User: The target is a YlbF family regulator from Erysipelotrichales, possibly a single domain of it: MELNELLDNLIKEIKCDQRYIDYLEAEKKLYIPENKSLLKTYQSKLDEYEELKKYEQYINNTDIKEEIKKLKKQISQNSDIIDYYQKYHCLNDFLEEITSVVFKDISEELNLSPYRL

The starting nanobody, numbered sequentially along its chain, is: QVQLVESGGGSVQAGGSLRLSCAASGYPAMFYDVGWFRQAPGKEREGVAALLWDGEQPYYADSVKGRFTVSLDNAKNTVYLQMNSLKPEDTALYYCAADNDDDDDDNPLLQYFYWGQGTQVTVSA

Predicted starting complex, target first:
């Protein structure tokens, strides 16, 4: 069996895994307008705070910090968003385990991490 | 409900470095206060460092300030404790702990409800 065929079979098995399927379903629930709007607002406030933080010695940033805290609390109480993060982490752990198995033992045997000065 | 598993402990000579990992599952760690604690033989458990869920500056015990750094990798749902310039006095069993209480606490290292099993750090002279 050629390497390409083995890789295609691995990809097929990953896409049939319940962790992958669960992620796709959770992602669909995340896409409803209310959920997307909340996450976009949160990211926008994080970006705004990062700009204001550069001037922290000149301005009081308490109000934007409180807004971010309130948004983060709203996100933490949103079951669709929390479910999405849980499924994302589960899938990410699965994919990282596969990557580790495939490459860690090979790199150790072949010394693919050469000396650094 | 969050579950915590520590790793990365071991033996190192004084002046060395270790990075501890606290892998969280069951709930995103970014929504908890996540703290590192340690207990040396014959001593009480003490707080070492904490990441606060509200994004404020991390908290560090005076004995580790400038040597230890706590951080979160959201993609891996893992909290790290980078320990540099280790001293024999840092020898202890290290635990990570999580709390989602949003009370206004003066000391962020107080009550924590979810605990890992701990990882041993041994620093030889």
């Amino acid at each position: 069996m050629e390497l390409n065929e083995l890789l295609d079979n691995l990809i097929k098995e990953i896409k049939c895994d319940q962790r992958y399927i669960d992620y796709l379903e959770a992602e669909k629930k995340l896409y409803i307008p209310e959920n997307k709007s909340l996450l976009k607002t949160y990211q926008s406030k994080l970006d705004e705070y990062e700009e204001l933080k550069k001037y922290e010695q000149y301005i009081n940033n308490t109000d934007i910090k409180e807004e971010i805290k309130k948004l983060k609390k709203q996100i933490s109480q949103n079951s669709d968003i929390i479910d999405y993060y849980q499924k994302y982490h589960c899938l990410n752990d699965f994919l990282e385990e596969i990557t580790s198995v495939v490459f860690k033992d090979i790199s150790e045997e072949l010394n693919l991490s050469p000396y650094r000065l | 409900q969050v579950q915590l598993v520590e790793s990365g402990g071991g033996s190192v000579q004084a002046g060395g470095s270790l990075r501890l990992s606290c892998a969280a599952s069951g709930y995103p760690a970014m929504f908890y206060d996540v703290g590192w604690f340690r207990q040396a033989p014959g001593k009480e458990r003490e707080g070492v460092a904490a990441l606060l869920w509200d994004g404020e500056q991390p908290y560090y015990a005076d004995s580790v300030k400038g040597r230890f750094t706590v951080s979160l990798d959201n993609a891996k749902n893992t909290v790290y404790l980078q320990m540099n310039s280790l001293k024999p006095e840092d020898t202890a069993l290290y635990y990570c702990a999580a709390d989602n209480d949003d009370d206004d606490d003066d000391n962020p290292l107080l009550q924590y409800f979810y605990w890992g099993q701990g990882t041993q750090v041994t620093v030889s002279a």

All structures and binding effects here are computed predictions, with no experimental measurement behind them.

What happens with Y27->F in the binder's CDR1 and W53->E in its CDR2?

Model: Predicted binding is essentially unchanged. The starting design has no reliable placement on the target. In this candidate, F27 just grazes target Q86, while E53 rests against target K72 and makes a backbone hydrogen bond with it. These contacts bring no clear advantage, so the starting design remains the baseline.

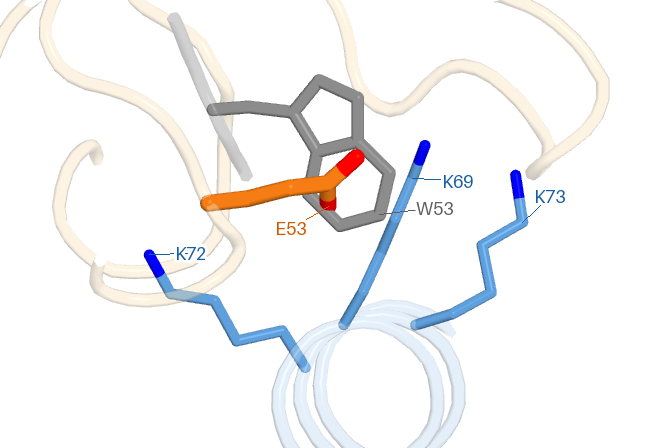
W53->E is shown near target K69, K72 and K73, with the old side chain gray, the new one orange and target residues blue. Here and below, any dashes link polar atoms that lie close in one sampled model; the description keeps to bonds found in a majority of the models.

User: What about G26->T in CDR1 with E56->K in CDR2?

Model: Computed binding goes down, and both changes are dropped. Threonine restricts a flexible backbone position, and lysine reverses a charge. Neither version docks reliably, so the loss cannot be traced to a contact or to either change.

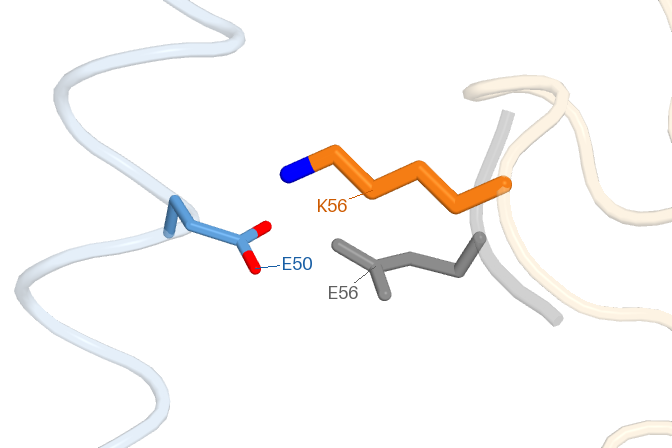
E56->K is shown near target E50, with the old binder laid onto the new pose.

User: And Y27->W on its own?

Model: The change is predicted to be deleterious. Tryptophan offers CDR1 a broader aromatic surface than tyrosine, but the binder still finds no definite position on the target. The baseline keeps Y27.

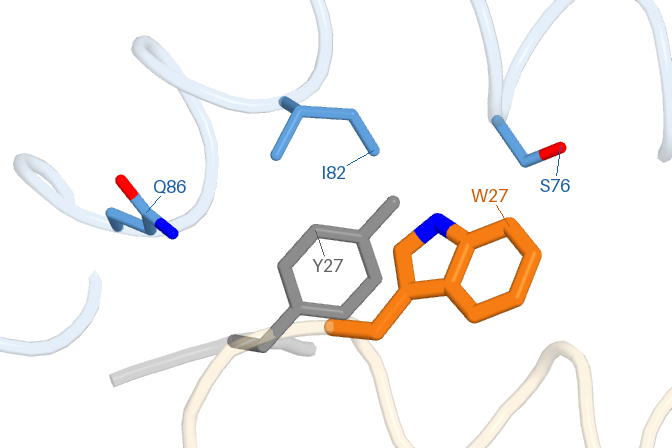
Y27->W is shown with target S76, I82 and Q86.

User: How does F31->W in CDR1 fare alongside W53->F?

Model: Predicted affinity falls, so the pair is set aside. Both positions stay aromatic, one growing and the other shrinking. Without a dependable model of the complex, it is unclear which size change matters.

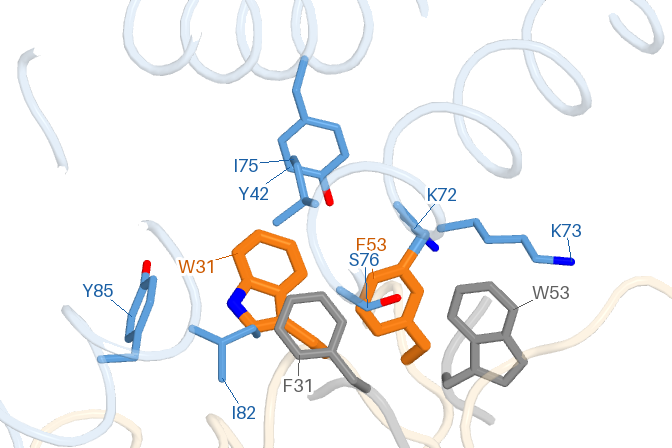
F31->W and W53->F are shown with target Y42, K72, K73, I75, S76, I82 and Y85.

User: What do Y27->L and F31->N do together?

Model: Predicted binding is reduced, and neither is kept. CDR1 gives up aromatic rings for a branched hydrocarbon and a small polar amide. Losing nonpolar surface could be the cost, though the placement is too uncertain to show it.

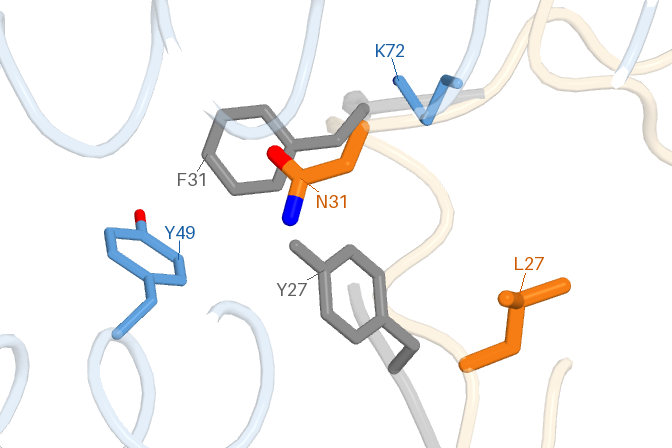
F31->N and Y27->L are shown near target Y49 and K72, with the old binder laid onto the new pose.

User: How about G26->A with Y27->R?

Model: This candidate lowers computed binding. It makes the start of CDR1 less flexible and adds a positive charge, with no trustworthy contacts before or after to explain the result. The baseline stands.

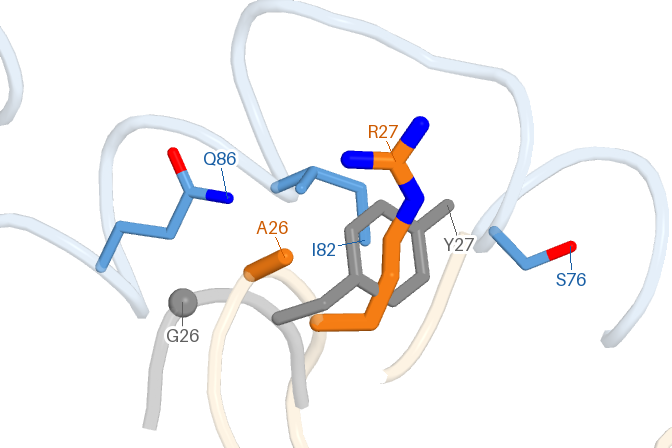
Y27->R and G26->A are shown with target S76, I82 and Q86.

User: What is the effect of F31->Y?

Model: Predicted affinity falls, and F31 stays. The only addition is a hydroxyl, which can be costly to bury without a hydrogen-bonding partner. That remains a guess, since neither version settles on the target.

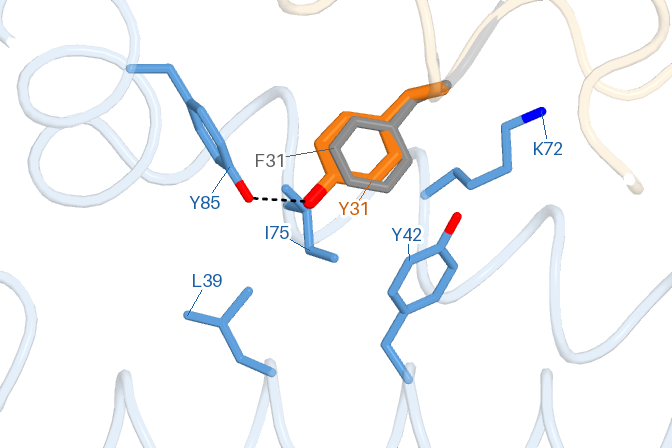
F31->Y is shown with target L39, Y42, K72, I75 and Y85, with the old binder laid onto the new pose.

User: And Q57->S in CDR2 combined with L109->F in CDR3?

Model: The pair is predicted to be roughly neutral. A shorter polar side chain in one loop and a new ring in the other leave the binding mode unresolved. The baseline does not move.

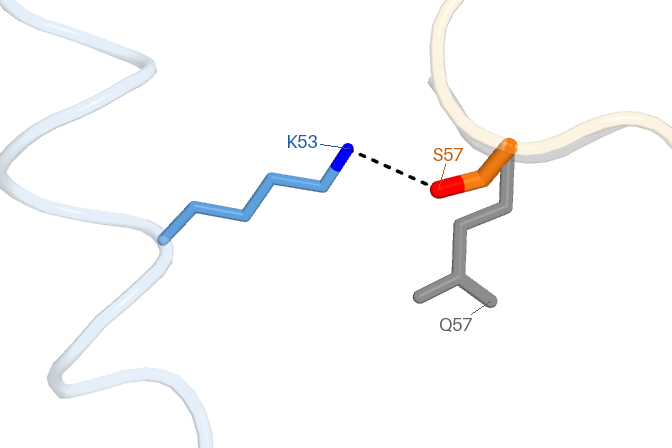
Q57->S is shown near target K53, with the old binder laid onto the new pose.

User: What does Y27->R do by itself?

Model: Computed binding goes down, as it does when alanine accompanies it at position 26. Arginine is therefore enough to hurt the prediction in this background, although no reliable contacts reveal why. It is discarded.

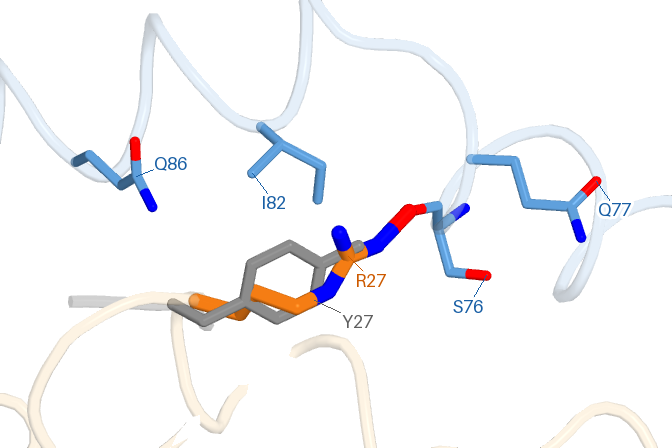
Y27->R is shown with target S76, Q77, I82 and Q86.

User: What about G26->H?

Model: Predicted binding is reduced, with the docking still uncertain. Every candidate so far that replaces G26 does worse, which may mean the loop needs glycine's flexibility, though only this one tests the position alone. G26 stays.

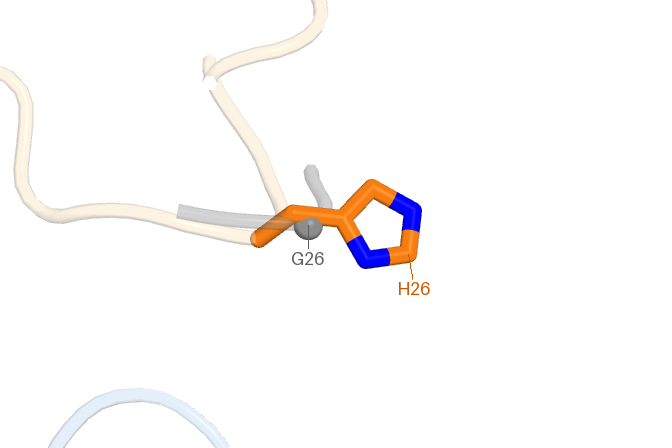
G26->H is shown, with no target residue close enough to be drawn.

User: How does P28->R in CDR1 turn out?

Model: It is predicted to be deleterious and is left behind. Replacing a rigid proline with a long, charged side chain could loosen the loop, but there is no well-defined complex to check that against.

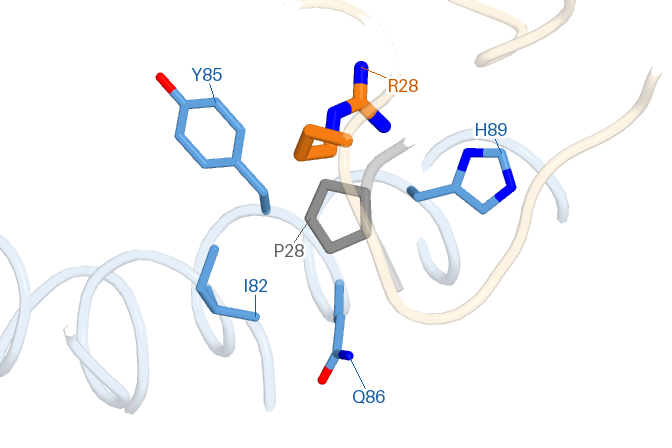
P28->R is shown with target I82, Y85, Q86 and H89.

User: And E56->D?

Model: Predicted binding is about the same. Aspartate shortens the side chain while keeping its negative charge, and the binder remains without a clear placement. The starting design is still the baseline.

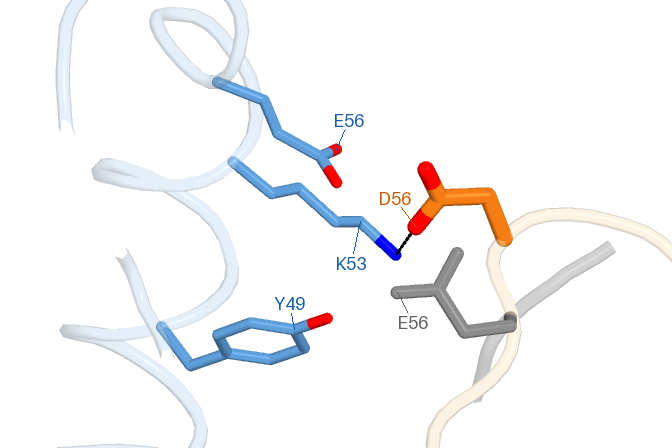
Binder E56->D is shown near the target's Y49, K53 and E56, with the old binder laid onto the new pose.

User: What happens when E56->K is paired with Q57->F?

Model: Predicted affinity rises sharply, and this candidate becomes the baseline. The binder now takes a defined position on the target's helices. Its K56 lies against target L46 and forms a salt bridge with target D47, while its F57 rests on target Y49, E50 and K53.

Lysine plausibly suits this acidic patch better than glutamate, and phenylalanine can cover the neighbouring ring and the hydrocarbon parts of long side chains. Neither change is tested alone, however, and E56->K does worse when paired with G26->T, so the credit belongs to the pair.

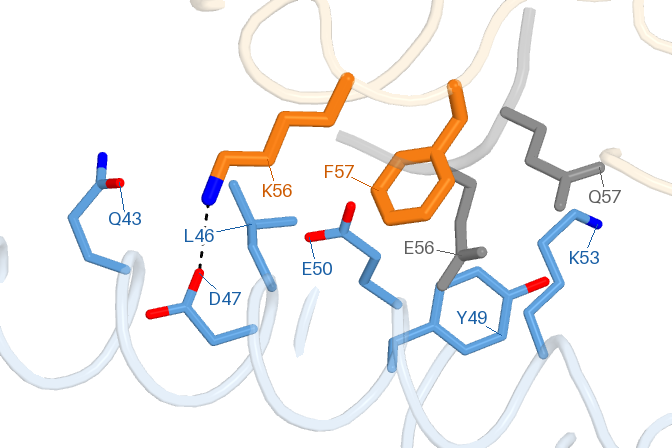
E56->K and Q57->F are shown with target Q43, L46, D47, Y49, E50 and K53, with the old binder laid onto the new pose.

User: From that baseline, what do F31->Y and the CDR2 change Y59->W do?

Model: Computed binding goes down steeply, and both are rejected. In the baseline, binder F31 nestles among target Y42, I75, I81 and Y85, and binder Y59 hydrogen-bonds to target K53. With the changes, the defined binding mode disappears.

A hydroxyl at position 31 may fit poorly in that largely nonpolar pocket, consistent with the earlier loss from F31->Y alone. Tryptophan at 59 also removes a hydroxyl that may supply the hydrogen bond, so either change could contribute.

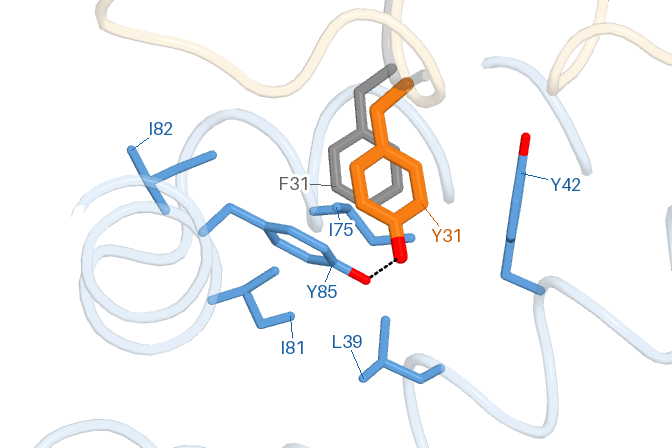
F31->Y is shown with target L39, Y42, I75, I81, I82 and Y85.

User: What about Y32->L in CDR1?

Model: Predicted binding is improved, and L32 joins the baseline. Both tyrosine and leucine only brush target K72. Elsewhere, hydrogen bonds from binder Y59 to target K53 and from binder N77 to target H89 are lost. The contacts do not explain the gain; the smaller side chain may help the loop settle.

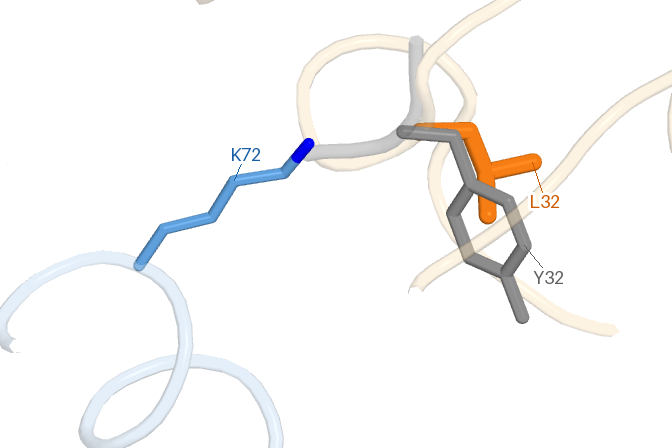
Y32->L is shown beside target K72.

User: How does Y27->W fare together with P58->L in CDR2?

Model: Predicted affinity rises, and both are carried forward. Binder W27 lies against target S76 and I82, just as tyrosine does, while position 58 makes no lasting target contact with either side chain.

The surroundings shift. Binder P28 gains contact with target Q86, and binder K56 gains contact with target E50 and a backbone hydrogen bond to target K53. Meanwhile, binder D54 leaves target L46, and binder F57 leaves target E50 and K53. Removing proline may let CDR2 reseat, but the changes cannot be separated. Since Y27->W alone hurts the starting design's prediction, any benefit from tryptophan would depend on context.

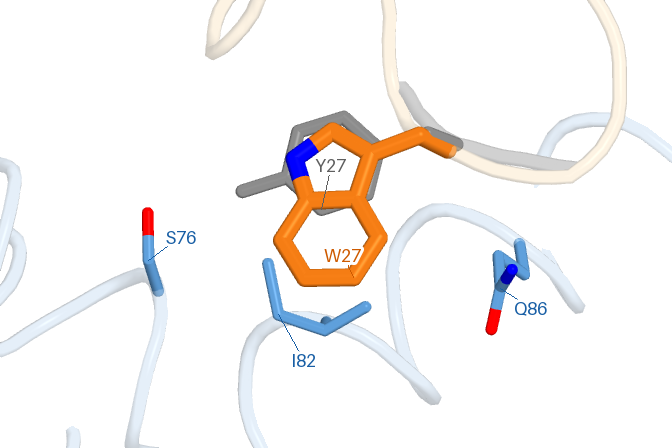
Y27->W is shown with target S76, I82 and Q86.

User: And D103->I in CDR3?

Model: Predicted binding is essentially unchanged, so the baseline keeps D103. That aspartate touches target K69 and K72 and forms a salt bridge with K72, whereas isoleucine makes no sustained contact. Neighbouring binder D102 picks up both the K69 contact and the K72 salt bridge, which probably cushions the loss. Binder W53 also loses touch with target L46.

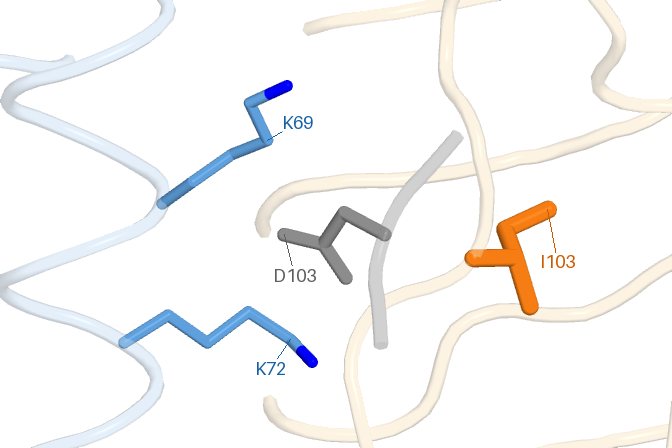
D103->I is shown with target K69 and K72.

User: Which design is best overall, and what does this target want from a binder?

Model: The best design carries Y27->W, Y32->L, E56->K, Q57->F and P58->L. Its predicted binding is greatly improved over the start, and its interface is modelled with confidence.

Its sequence is: QVQLVESGGGSVQAGGSLRLSCAASGWPAMFLDVGWFRQAPGKEREGVAALLWDGKFLYYADSVKGRFTVSLDNAKNTVYLQMNSLKPEDTALYYCAADNDDDDDDNPLLQYFYWGQGTQVTVSA

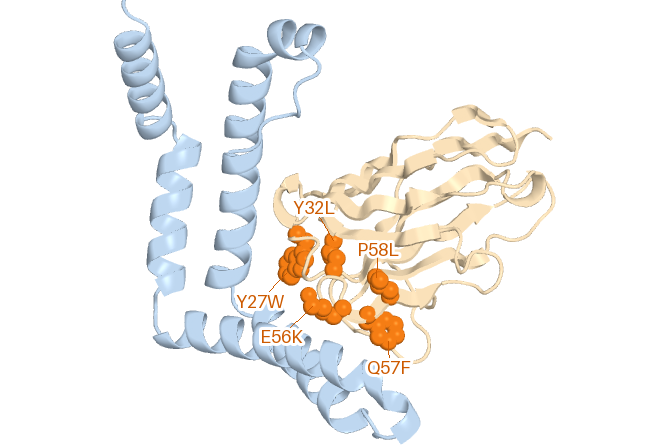
The final complex is shown with the target pale blue, the binder pale orange and side chains that differ from the start as orange spheres.

The predictions favor a nonpolar CDR1 face. Binder F31 sits among target Y42, I75, I81, I82 and Y85, flanked by W27 on target S76 and I82, P28 on target I82, Y85 and Q86, and M30 on target Y85. Binder G26 adds a backbone hydrogen bond to target Q86, and leucine is preferred to tyrosine at binder position 32.

In CDR2, they favor lysine at 56 together with phenylalanine at 57, the pair behind the largest gain. In the final model, K56 meets target L46, E50 and K53, and F57 meets target Y49. The broad ring of binder W53 spans target L46, Y49, K65, I68 and K69.

Acidic side chains suit the target's lysines: binder D33 and D103 pair with K72, and binder D105 with K65 and K69, though D103 appears replaceable with another aspartate next door. The binder's framework also takes part, with N74 and N77 hydrogen-bonding to target H89, A75 making a backbone hydrogen bond to target N92, and K76 pairing with target E96.

The predictions argue against replacing binder G26, putting arginine at 27 or 28, or making position 31 larger or more polar. Most of those warnings come from candidates with uncertain placement, some carrying paired changes, so they are tentative. The strongest is against combining F31->Y with Y59->W, which undoes the modelled interface.